A minibinder against the HRDC domain of chicken BLM

The surface our binder covers is made of helices and the loops beside them. It is largely acidic, with a small hydrophobic patch, and it runs out along the tail of the chain. It belongs to the HRDC domain of the RecQ-like DNA helicase BLM from Gallus gallus. All the structures and binding outcomes here are computed, and none is measured.

Here is the target: EEMVKKCLGELTDTCKTLGKIFDVHYFNIFSTSTLKKIAETLSSDAEVLLQIDGVTEDKLEKYGAEIIKVMDKYSEWTTPE

And here is the 88-residue starting binder: SMQDEQVRLMMEVNKKLPEAGEKKEEVERILEDAIGRNTLRRLRRAGREYREGKISYEEKERRVRRWLRFQGEAFLRALREALRILNQ

In silico complex, binder last:
């Protein structure tokens, strides 16, 4: 809950930064609903993230390195292997 | 491809890092800054498990490729710098 809230805040900030880089509104990177679902996984595993509605390979090819880096901070307890 | 090169270089890092001595901490910091601490732990664990005979070479490569999926050019540069240090 608190960890998910912190993760969501950082994901949102990251999307705002990416929006400036790509000259698009950050809603067009990931919606707030999608970011919440990403945060709730507490996972940096791309195969897990791709299962989320709104997370596509095309978006992860463009933005995934930064998103996964955020998720890495919050993923210590949820990663198999 | 960029991912193929990242995988190749990361597998080389996994081979050299256990014997890196004093260089290990600097190399780990460089890689950690680029991809995060927990992702680096997963990559290193795959290398360790292969060396211990717990997984095949193919399974090591599959895990490394999985964890590096969607990584960008910044990580490739970090791998090259890491190997430069390891090869000193």
């Amino acid at each position: 809950e608190e960890m998910v809230k912190k993760c969501l805040g950082e994901l949102t900030d990251t999307c705002k930064t990416l929006g400036k880089i790509f000259d698009v509104h950050y809603f067009n990177i990931f919606s707030t609903s999608t970011l919440k679902k990403i945060a709730e996984t507490l996972s940096s595993d791309a195969e897990v993230l791709l299962q989320i509605d709104g997370v596509t390979e095309d978006k992860l090819e463009k933005y995934g390195a930064e998103i996964i880096k955020v998720m890495d901070k919050y993923s210590e307890w949820t990663t198999p292997e | 491809s960029m991912q193929d090169e990242q995988v190749r270089l990361m597998m080389e890092v996994n081979k050299k890092l256990p014997e890196a001595g004093e260089k290990k901490e600097e190399v780990e910091r460089i890689l950690e800054d680029a991809i995060g601490r927990n992702t680096l732990r997963r990559l290193r664990r795959a290398g360790r498990e292969y060396r211990e005979g717990k997984i095949s070479y193919e399974e090591k490569e599959r895990r490394v490729r999985r964890w590096l999926r969607f990584q960008g050019e910044a990580f490739l540069r970090a791998l090259r710098e890491a190997l430069r240090i390891l090869n000193q």

We compare each mutant with the reference, meaning the best design so far, beginning with this one. Substitutions always refer to the binder.

We start with I35N+F70N+Q71E. Binder Phe70, in the loop after helix 4, lies against target Ala46, Leu50, Glu57, Leu60 and Glu61, while binder Ile35 and Gln71 only graze the surface. As for this mutant, the predicted binding ends up far worse. No reliable binding arrangement emerges. Replacing the ring with a small polar group probably uncovers the hydrophobic patch, though the other substitutions may contribute.

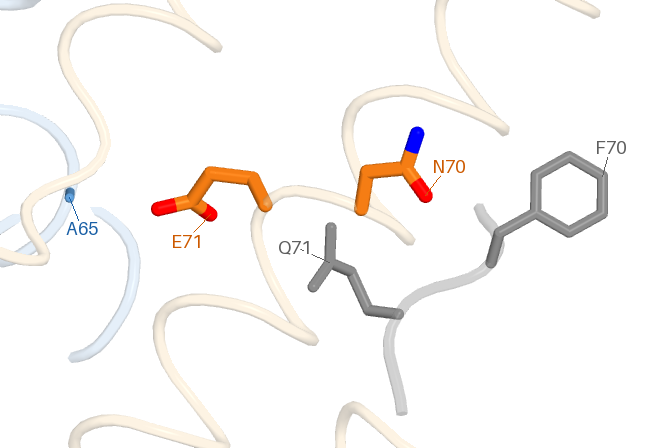
F70N+Q71E near target Ala65, with the old binder laid onto the new pose, and with old side chains gray, new ones orange and target residues blue. These views use one predicted model apiece and draw its polar contacts as dashes; only those that persist from model to model count as bonds in the text.

Next comes A34V+R37K+T39A. Binder Ala34, in helix 2, brushes target Lys69. In helix 3, binder Arg37 and Thr39 make backbone hydrogen bonds to target Asp72, and the threonine adds one from its hydroxyl. Now, when it comes to this trio, predicted binding probably gets worse. The backbone bonds survive, but the hydroxyl's bond goes, as does the salt bridge from binder Arg41 to target Glu76. Either loss could matter.

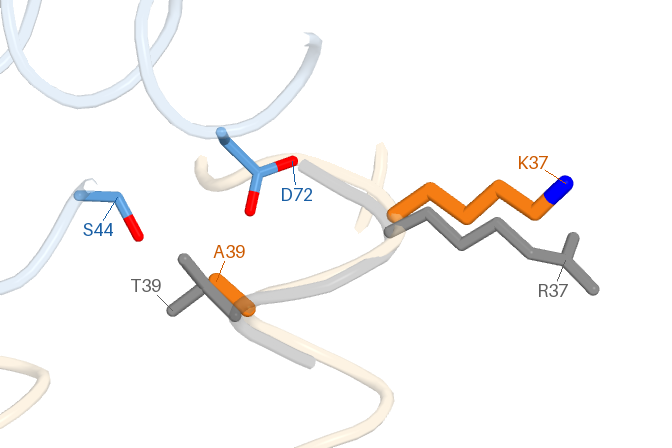
R37K+T39A with target Ser44 and Asp72.

In A34I+R42L, we change that same alanine along with binder Arg42, which hydrogen-bonds to target Ser44, pairs with target Asp72 and leans on target Thr79. A quick pass on the prediction: this seems to hurt binding. The binder cannot be placed with confidence. Leucine can make neither polar interaction, which is a plausible cause.

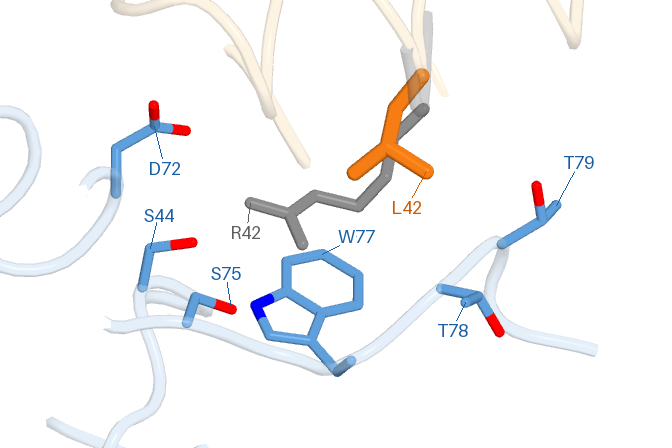
R42L among target Ser44, Asp72, Ser75, Trp77, Thr78 and Thr79.

Consider G36K+R66H+Q71V. Binder Arg66, in helix 4, forms salt bridges with target Asp45 and Glu47, whereas the binder's loop residues Gly36 and Gln71 make only glancing contact. The change seems to hurt predicted binding badly, and it leaves no dependable pose. Histidine is shorter and mostly uncharged, so it may serve the acidic pair poorly, but losing a flexible glycine could also strain the binder.

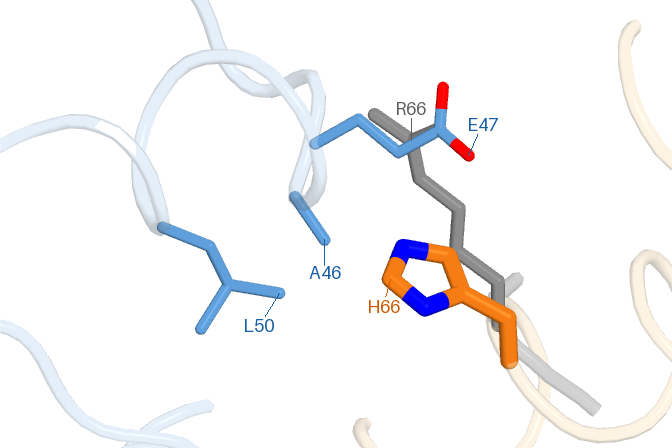
R66H with target Ala46, Glu47 and Leu50, the old binder overlaid on the new pose.

G72Y alters a binder loop glycine that just reaches target Ala65. In this variant, modelled recognition of the target is poorer. The complex becomes uncertain, and so faint a contact hardly explains why. Perhaps the loop lacks room for a ring, or needs a backbone shape that favors glycine.

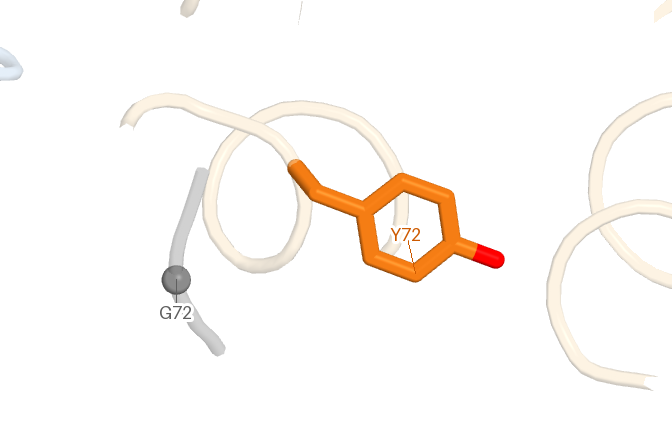
G72Y, with the old binder overlaid on the new pose and no target residue near enough to draw.

Then we have A34I+R63K. Binder Ala34 skims target Lys69, and binder Arg63, in helix 4, skims target Glu81. The predicted grip of this mutant neither tightens nor loosens. Isoleucine keeps the light touch, and lysine finds no lasting partner. We keep the starting design, but this tolerance suggests that R42L was the trouble in the earlier pair.

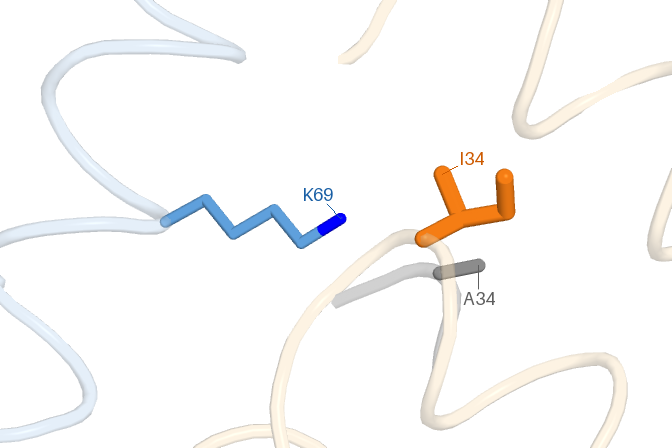
A34I beside target Lys69.

Take K16L+T39R. Binder Lys16, in helix 1, has no regular contact with the target, and binder Thr39 hydrogen-bonds to target Asp72. As for this pair, the binder is predicted to end up binding better, and it becomes the reference. Arginine keeps the backbone bond, forms a salt bridge with target Asp72 and lies along target Ile68, although binder Arg41 loses its bridge to target Glu76. A long, positive side chain plausibly suits an acid beside a hydrophobic residue, but the leucine may be helping from within the binder.

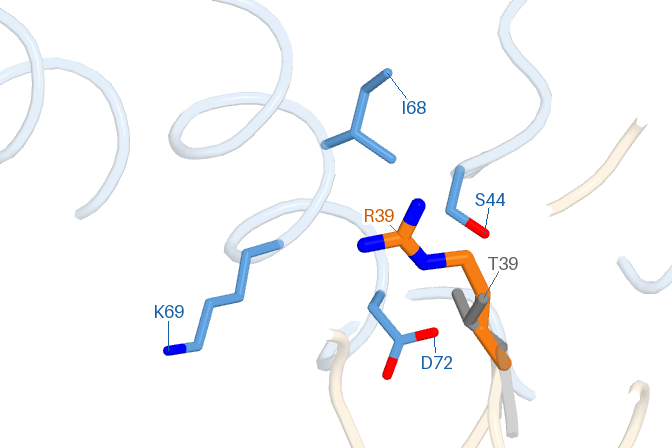
T39R with target Ser44, Ile68, Lys69 and Asp72.

From there we try R39I+R66Y+G72I. This replaces the arginine on target Asp72, the arginine on target Asp45 and Glu47, and the glycine near target Ala65. When it comes to this combination, computed binding gets far worse. No convincing complex forms. Removing positive charge from both acidic sites is a likely burden, though we cannot separate it from crowding in the loop.

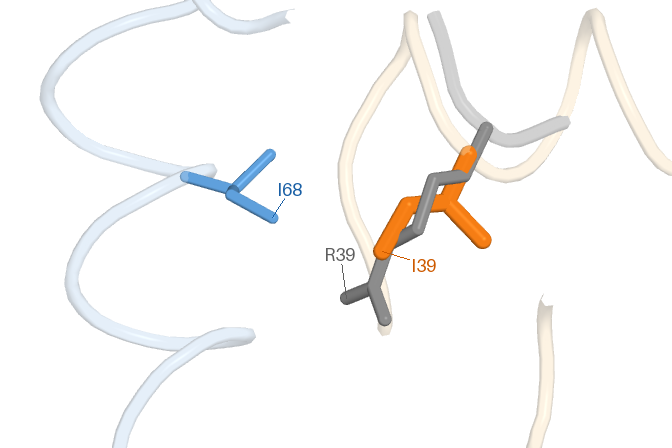
R39I near target Ile68, the old binder superimposed on the new pose.

Now look at D33F+R45M+R66N. Binder Asp33 bonds through its backbone to target Lys69, binder Arg45 pairs with target Glu81, and binder Arg66 bridges target Asp45 and Glu47. A quick pass here: the mutant seems to hurt predicted binding. Phenylalanine preserves the backbone bond, but methionine has no stable contact and asparagine scarcely reaches its acids. Binder Arg69 picks up target Glu47, apparently too little to repay the lost salt bridges.

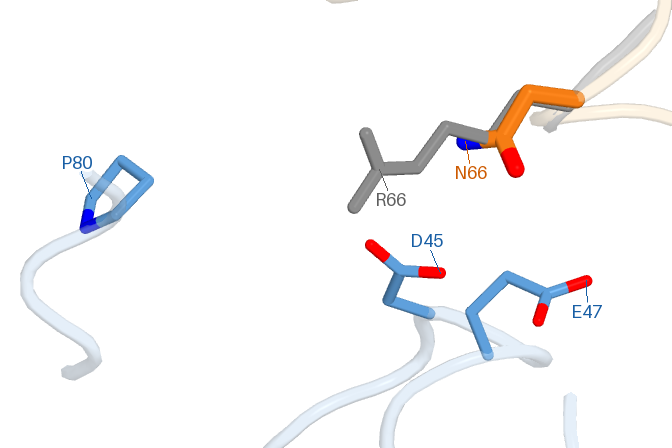
R66N with target Asp45, Glu47 and Pro80.

In A34V+R37E+K60F, the old alanine grazes target Lys69, the arginine's backbone bonds to target Asp72, and the helix 4 lysine has no steady partner on the target. This change seems to hurt a great deal in the prediction. With no trustworthy pose, we can only suspect that glutamate is repelled by target Asp72 and its acidic surroundings.

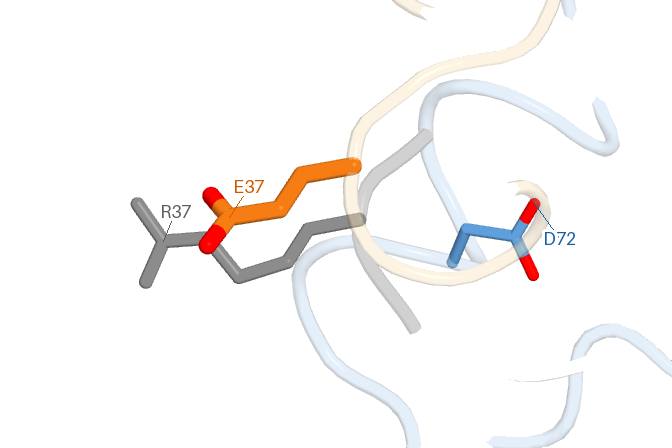
R37E beside target Asp72.

F70A trims the binder ring that, in the current reference, touches target Ala46, Leu50, Glu57, Leu60, Glu61 and Ile68. In this variant, predicted recognition is far poorer, and the binder finds no clear seat. Here the substitution stands alone. Together with the earlier asparagine mutant, it suggests that this patch needs a large nonpolar group to cover it.

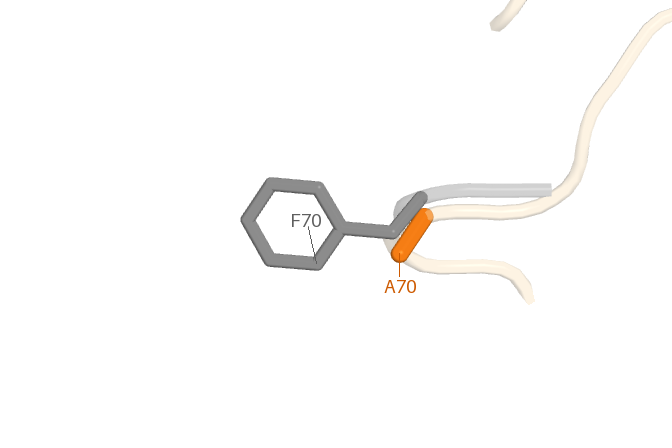
F70A, with the old binder superimposed on the new pose and no target residue within drawing range.

M2S+R39V changes a helix 1 methionine with no lasting target contact, plus the arginine against target Ile68 and Asp72. The modelled grip of this mutant loosens. Valine keeps the backbone bond and still touches target Asp72, but it makes no salt bridge and misses target Ile68. Those losses may outweigh new hydrogen bonds elsewhere, to target Ser44 and Ser75.

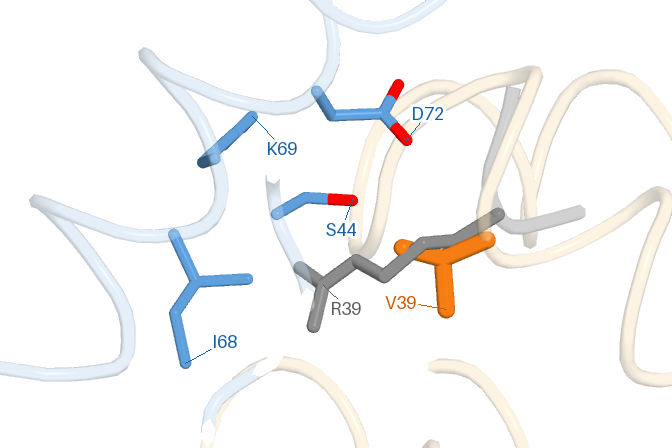
R39V with target Ser44, Ile68, Lys69 and Asp72.

R39I+E52N+W67R replaces that same arginine, along with binder Glu52, which has no steady target contact, and binder Trp67, which rests on target Asp45 from helix 4. As for this mutant, it is predicted to bind about as well as before, so the reference stays. Isoleucine keeps the backbone bond to target Asp72 without the salt bridge. The new binder Arg67 lies against target Thr79 and Pro80 and bonds to the proline's backbone, which might compensate.

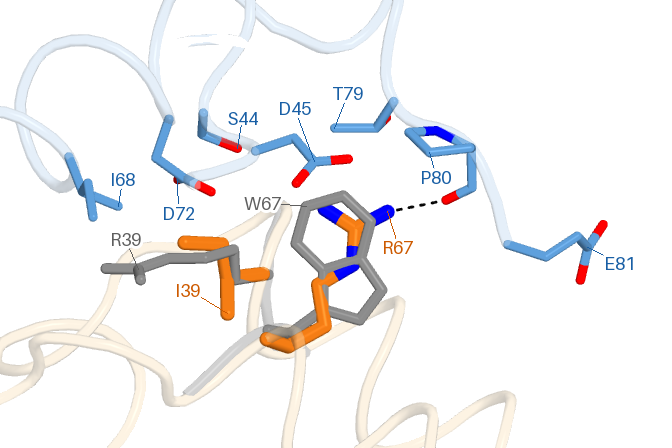
R39I+W67R with target Ser44, Asp45, Ile68, Asp72, Thr79, Pro80 and Glu81.

What about W67R alone, again removing the ring from target Asp45? When it comes to this single substitution, predicted binding gets worse. Arginine still bonds to the backbone of target Pro80, but without the close packing, and salt bridges disappear from binder Arg39 to target Asp72 and from binder Arg66 to target Glu47. Its effect appears to depend on its neighbors, so we cannot count it as a gain in itself.

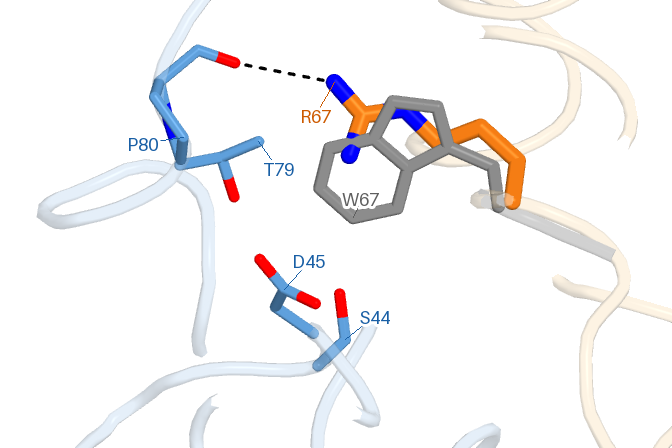
W67R with target Ser44, Asp45, Thr79 and Pro80.

N38L takes us to the start of helix 3, where binder Asn38 hydrogen-bonds to target Asp72 through both backbone and side chain. A quick pass on this one: it seems to hurt computed binding severely. No credible pose remains. Leucine is similar in size but lacks the amide, so the side chain's bond to the target backbone probably helps position this helix.

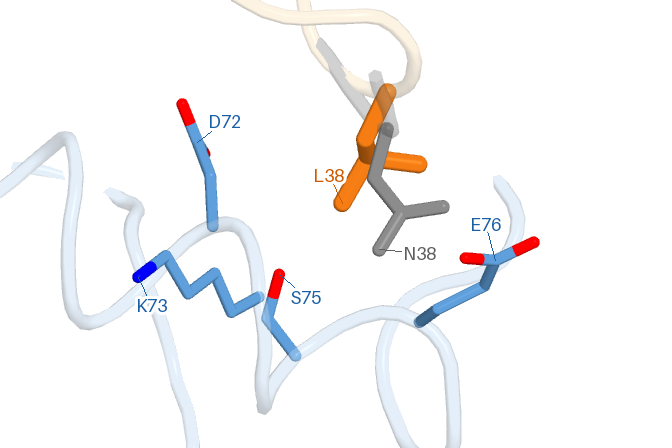
N38L with target Asp72, Lys73, Ser75 and Glu76.

With I35R+W67P, we replace a helix 2 isoleucine that brushes target Lys69 and Asp72, and the tryptophan on target Asp45. This change seems to hurt predicted binding greatly, leaving the binder's placement unresolved. Proline may disrupt helix 4, and a charge in place of isoleucine may disturb the binder's own packing.

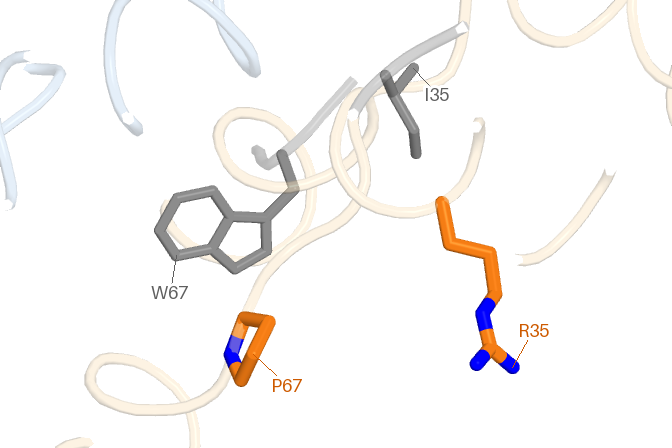
I35R+W67P, with the old binder laid over the new pose and no target residue close enough to show.

W67L+Q71Y exchanges the same tryptophan, together with the loop glutamine that lightly meets target Ala65. In this variant, recognition is expected to be far poorer. There is no reliable complex to inspect. Leucine suits helices, so helix breaking is an unlikely explanation here. Losing the broad ring or crowding the loop seems more plausible.

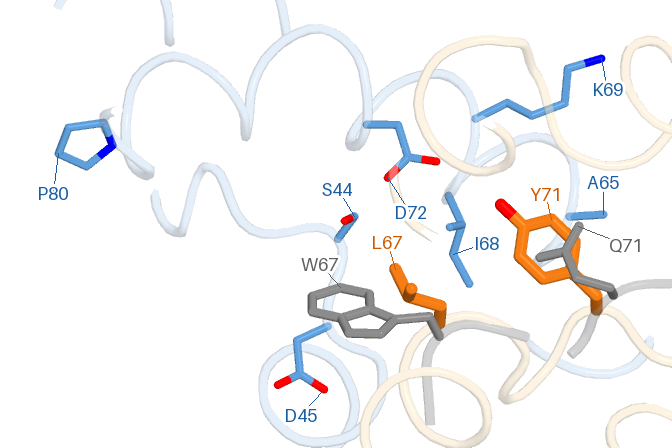
W67L+Q71Y with target Ser44, Asp45, Ala65, Ile68, Lys69, Asp72 and Pro80.

Next is N14L+R39T+R45F. Binder Asn14, in helix 1, has no regular target contact, binder Arg39 engages target Ile68 and Asp72, and binder Arg45 pairs with target Glu81. The predicted grip tightens, and this mutant becomes the reference. Threonine restores its original hydrogen bond to target Asp72, while phenylalanine settles against target Trp77, Thr79 and Pro80. Binder Arg41 and Arg42 also gather on that tryptophan, and binder Arg48 bonds to the proline's backbone. Covering the tail's nonpolar surface is an attractive explanation, although no mutant isolates R45F.

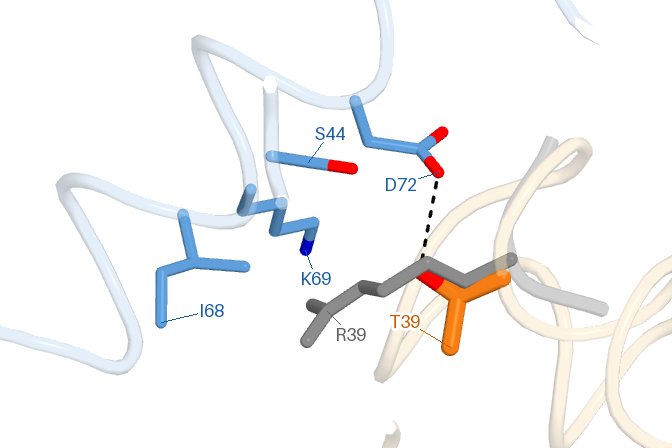
R39T with target Ser44, Ile68, Lys69 and Asp72.

A34W returns us to the helix 2 alanine that grazes target Lys69. As for this substitution, the binder ends up with better predicted binding, and we carry it forward. Tryptophan makes only the same faint contact, so the contacts do not explain the gain. Simply adding hydrophobic bulk may not be enough, since the mutants carrying valine or isoleucine here show no benefit.

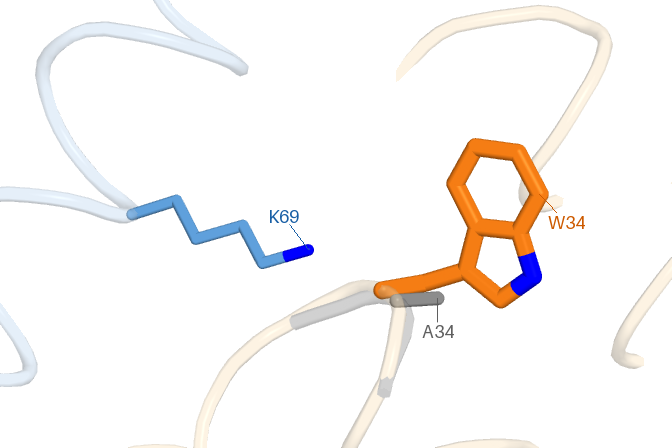
A34W beside target Lys69.

That makes the best design N14L+K16L+A34W+R45F, with binder position 39 back at threonine. It is predicted to bind far better than the start, and its modelled interface carries moderate confidence.

Here is its sequence: SMQDEQVRLMMEVLKLLPEAGEKKEEVERILEDWIGRNTLRRLRFAGREYREGKISYEEKERRVRRWLRFQGEAFLRALREALRILNQ

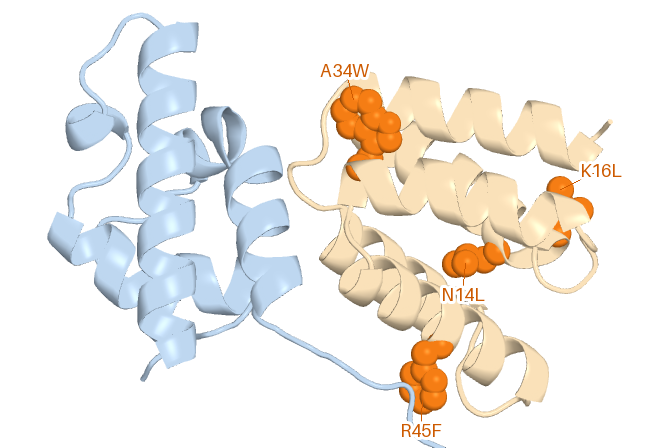
The whole final complex, with the target pale blue, the binder pale orange and the side chains of N14L+K16L+A34W+R45F as orange spheres.

So what does this target want? The predictions favor a large hydrophobic side chain, here phenylalanine, at binder position 70, over target Ala46, Leu50, Leu60 and Ile68. Around it they favor positive charge, with binder Arg66 facing target Asp45 and Glu47, and binder Arg69, which is never varied, facing target Glu57. At target Asp72, they favor hydrogen bonds from the start of helix 3, especially from binder Asn38. Binder position 39 is more adaptable: threonine and arginine both appear in improved designs, and isoleucine is tolerated in one combination.

Along the tail, the favored design sets binder Phe45, Arg41 and Arg42 against target Trp77. It also has tryptophans at binder positions 34 and 67, each supported by a single-substitution comparison, and leucines at 14 and 16 whose separate worth is unknown. The predictions argue against shrinking binder Phe70, removing the amide of binder Asn38 or putting bulk at binder Gly72. Less directly, they warn against taking the charge from binder Arg42 or Arg66, placing proline in helix 4, or bringing another acid up to target Asp72.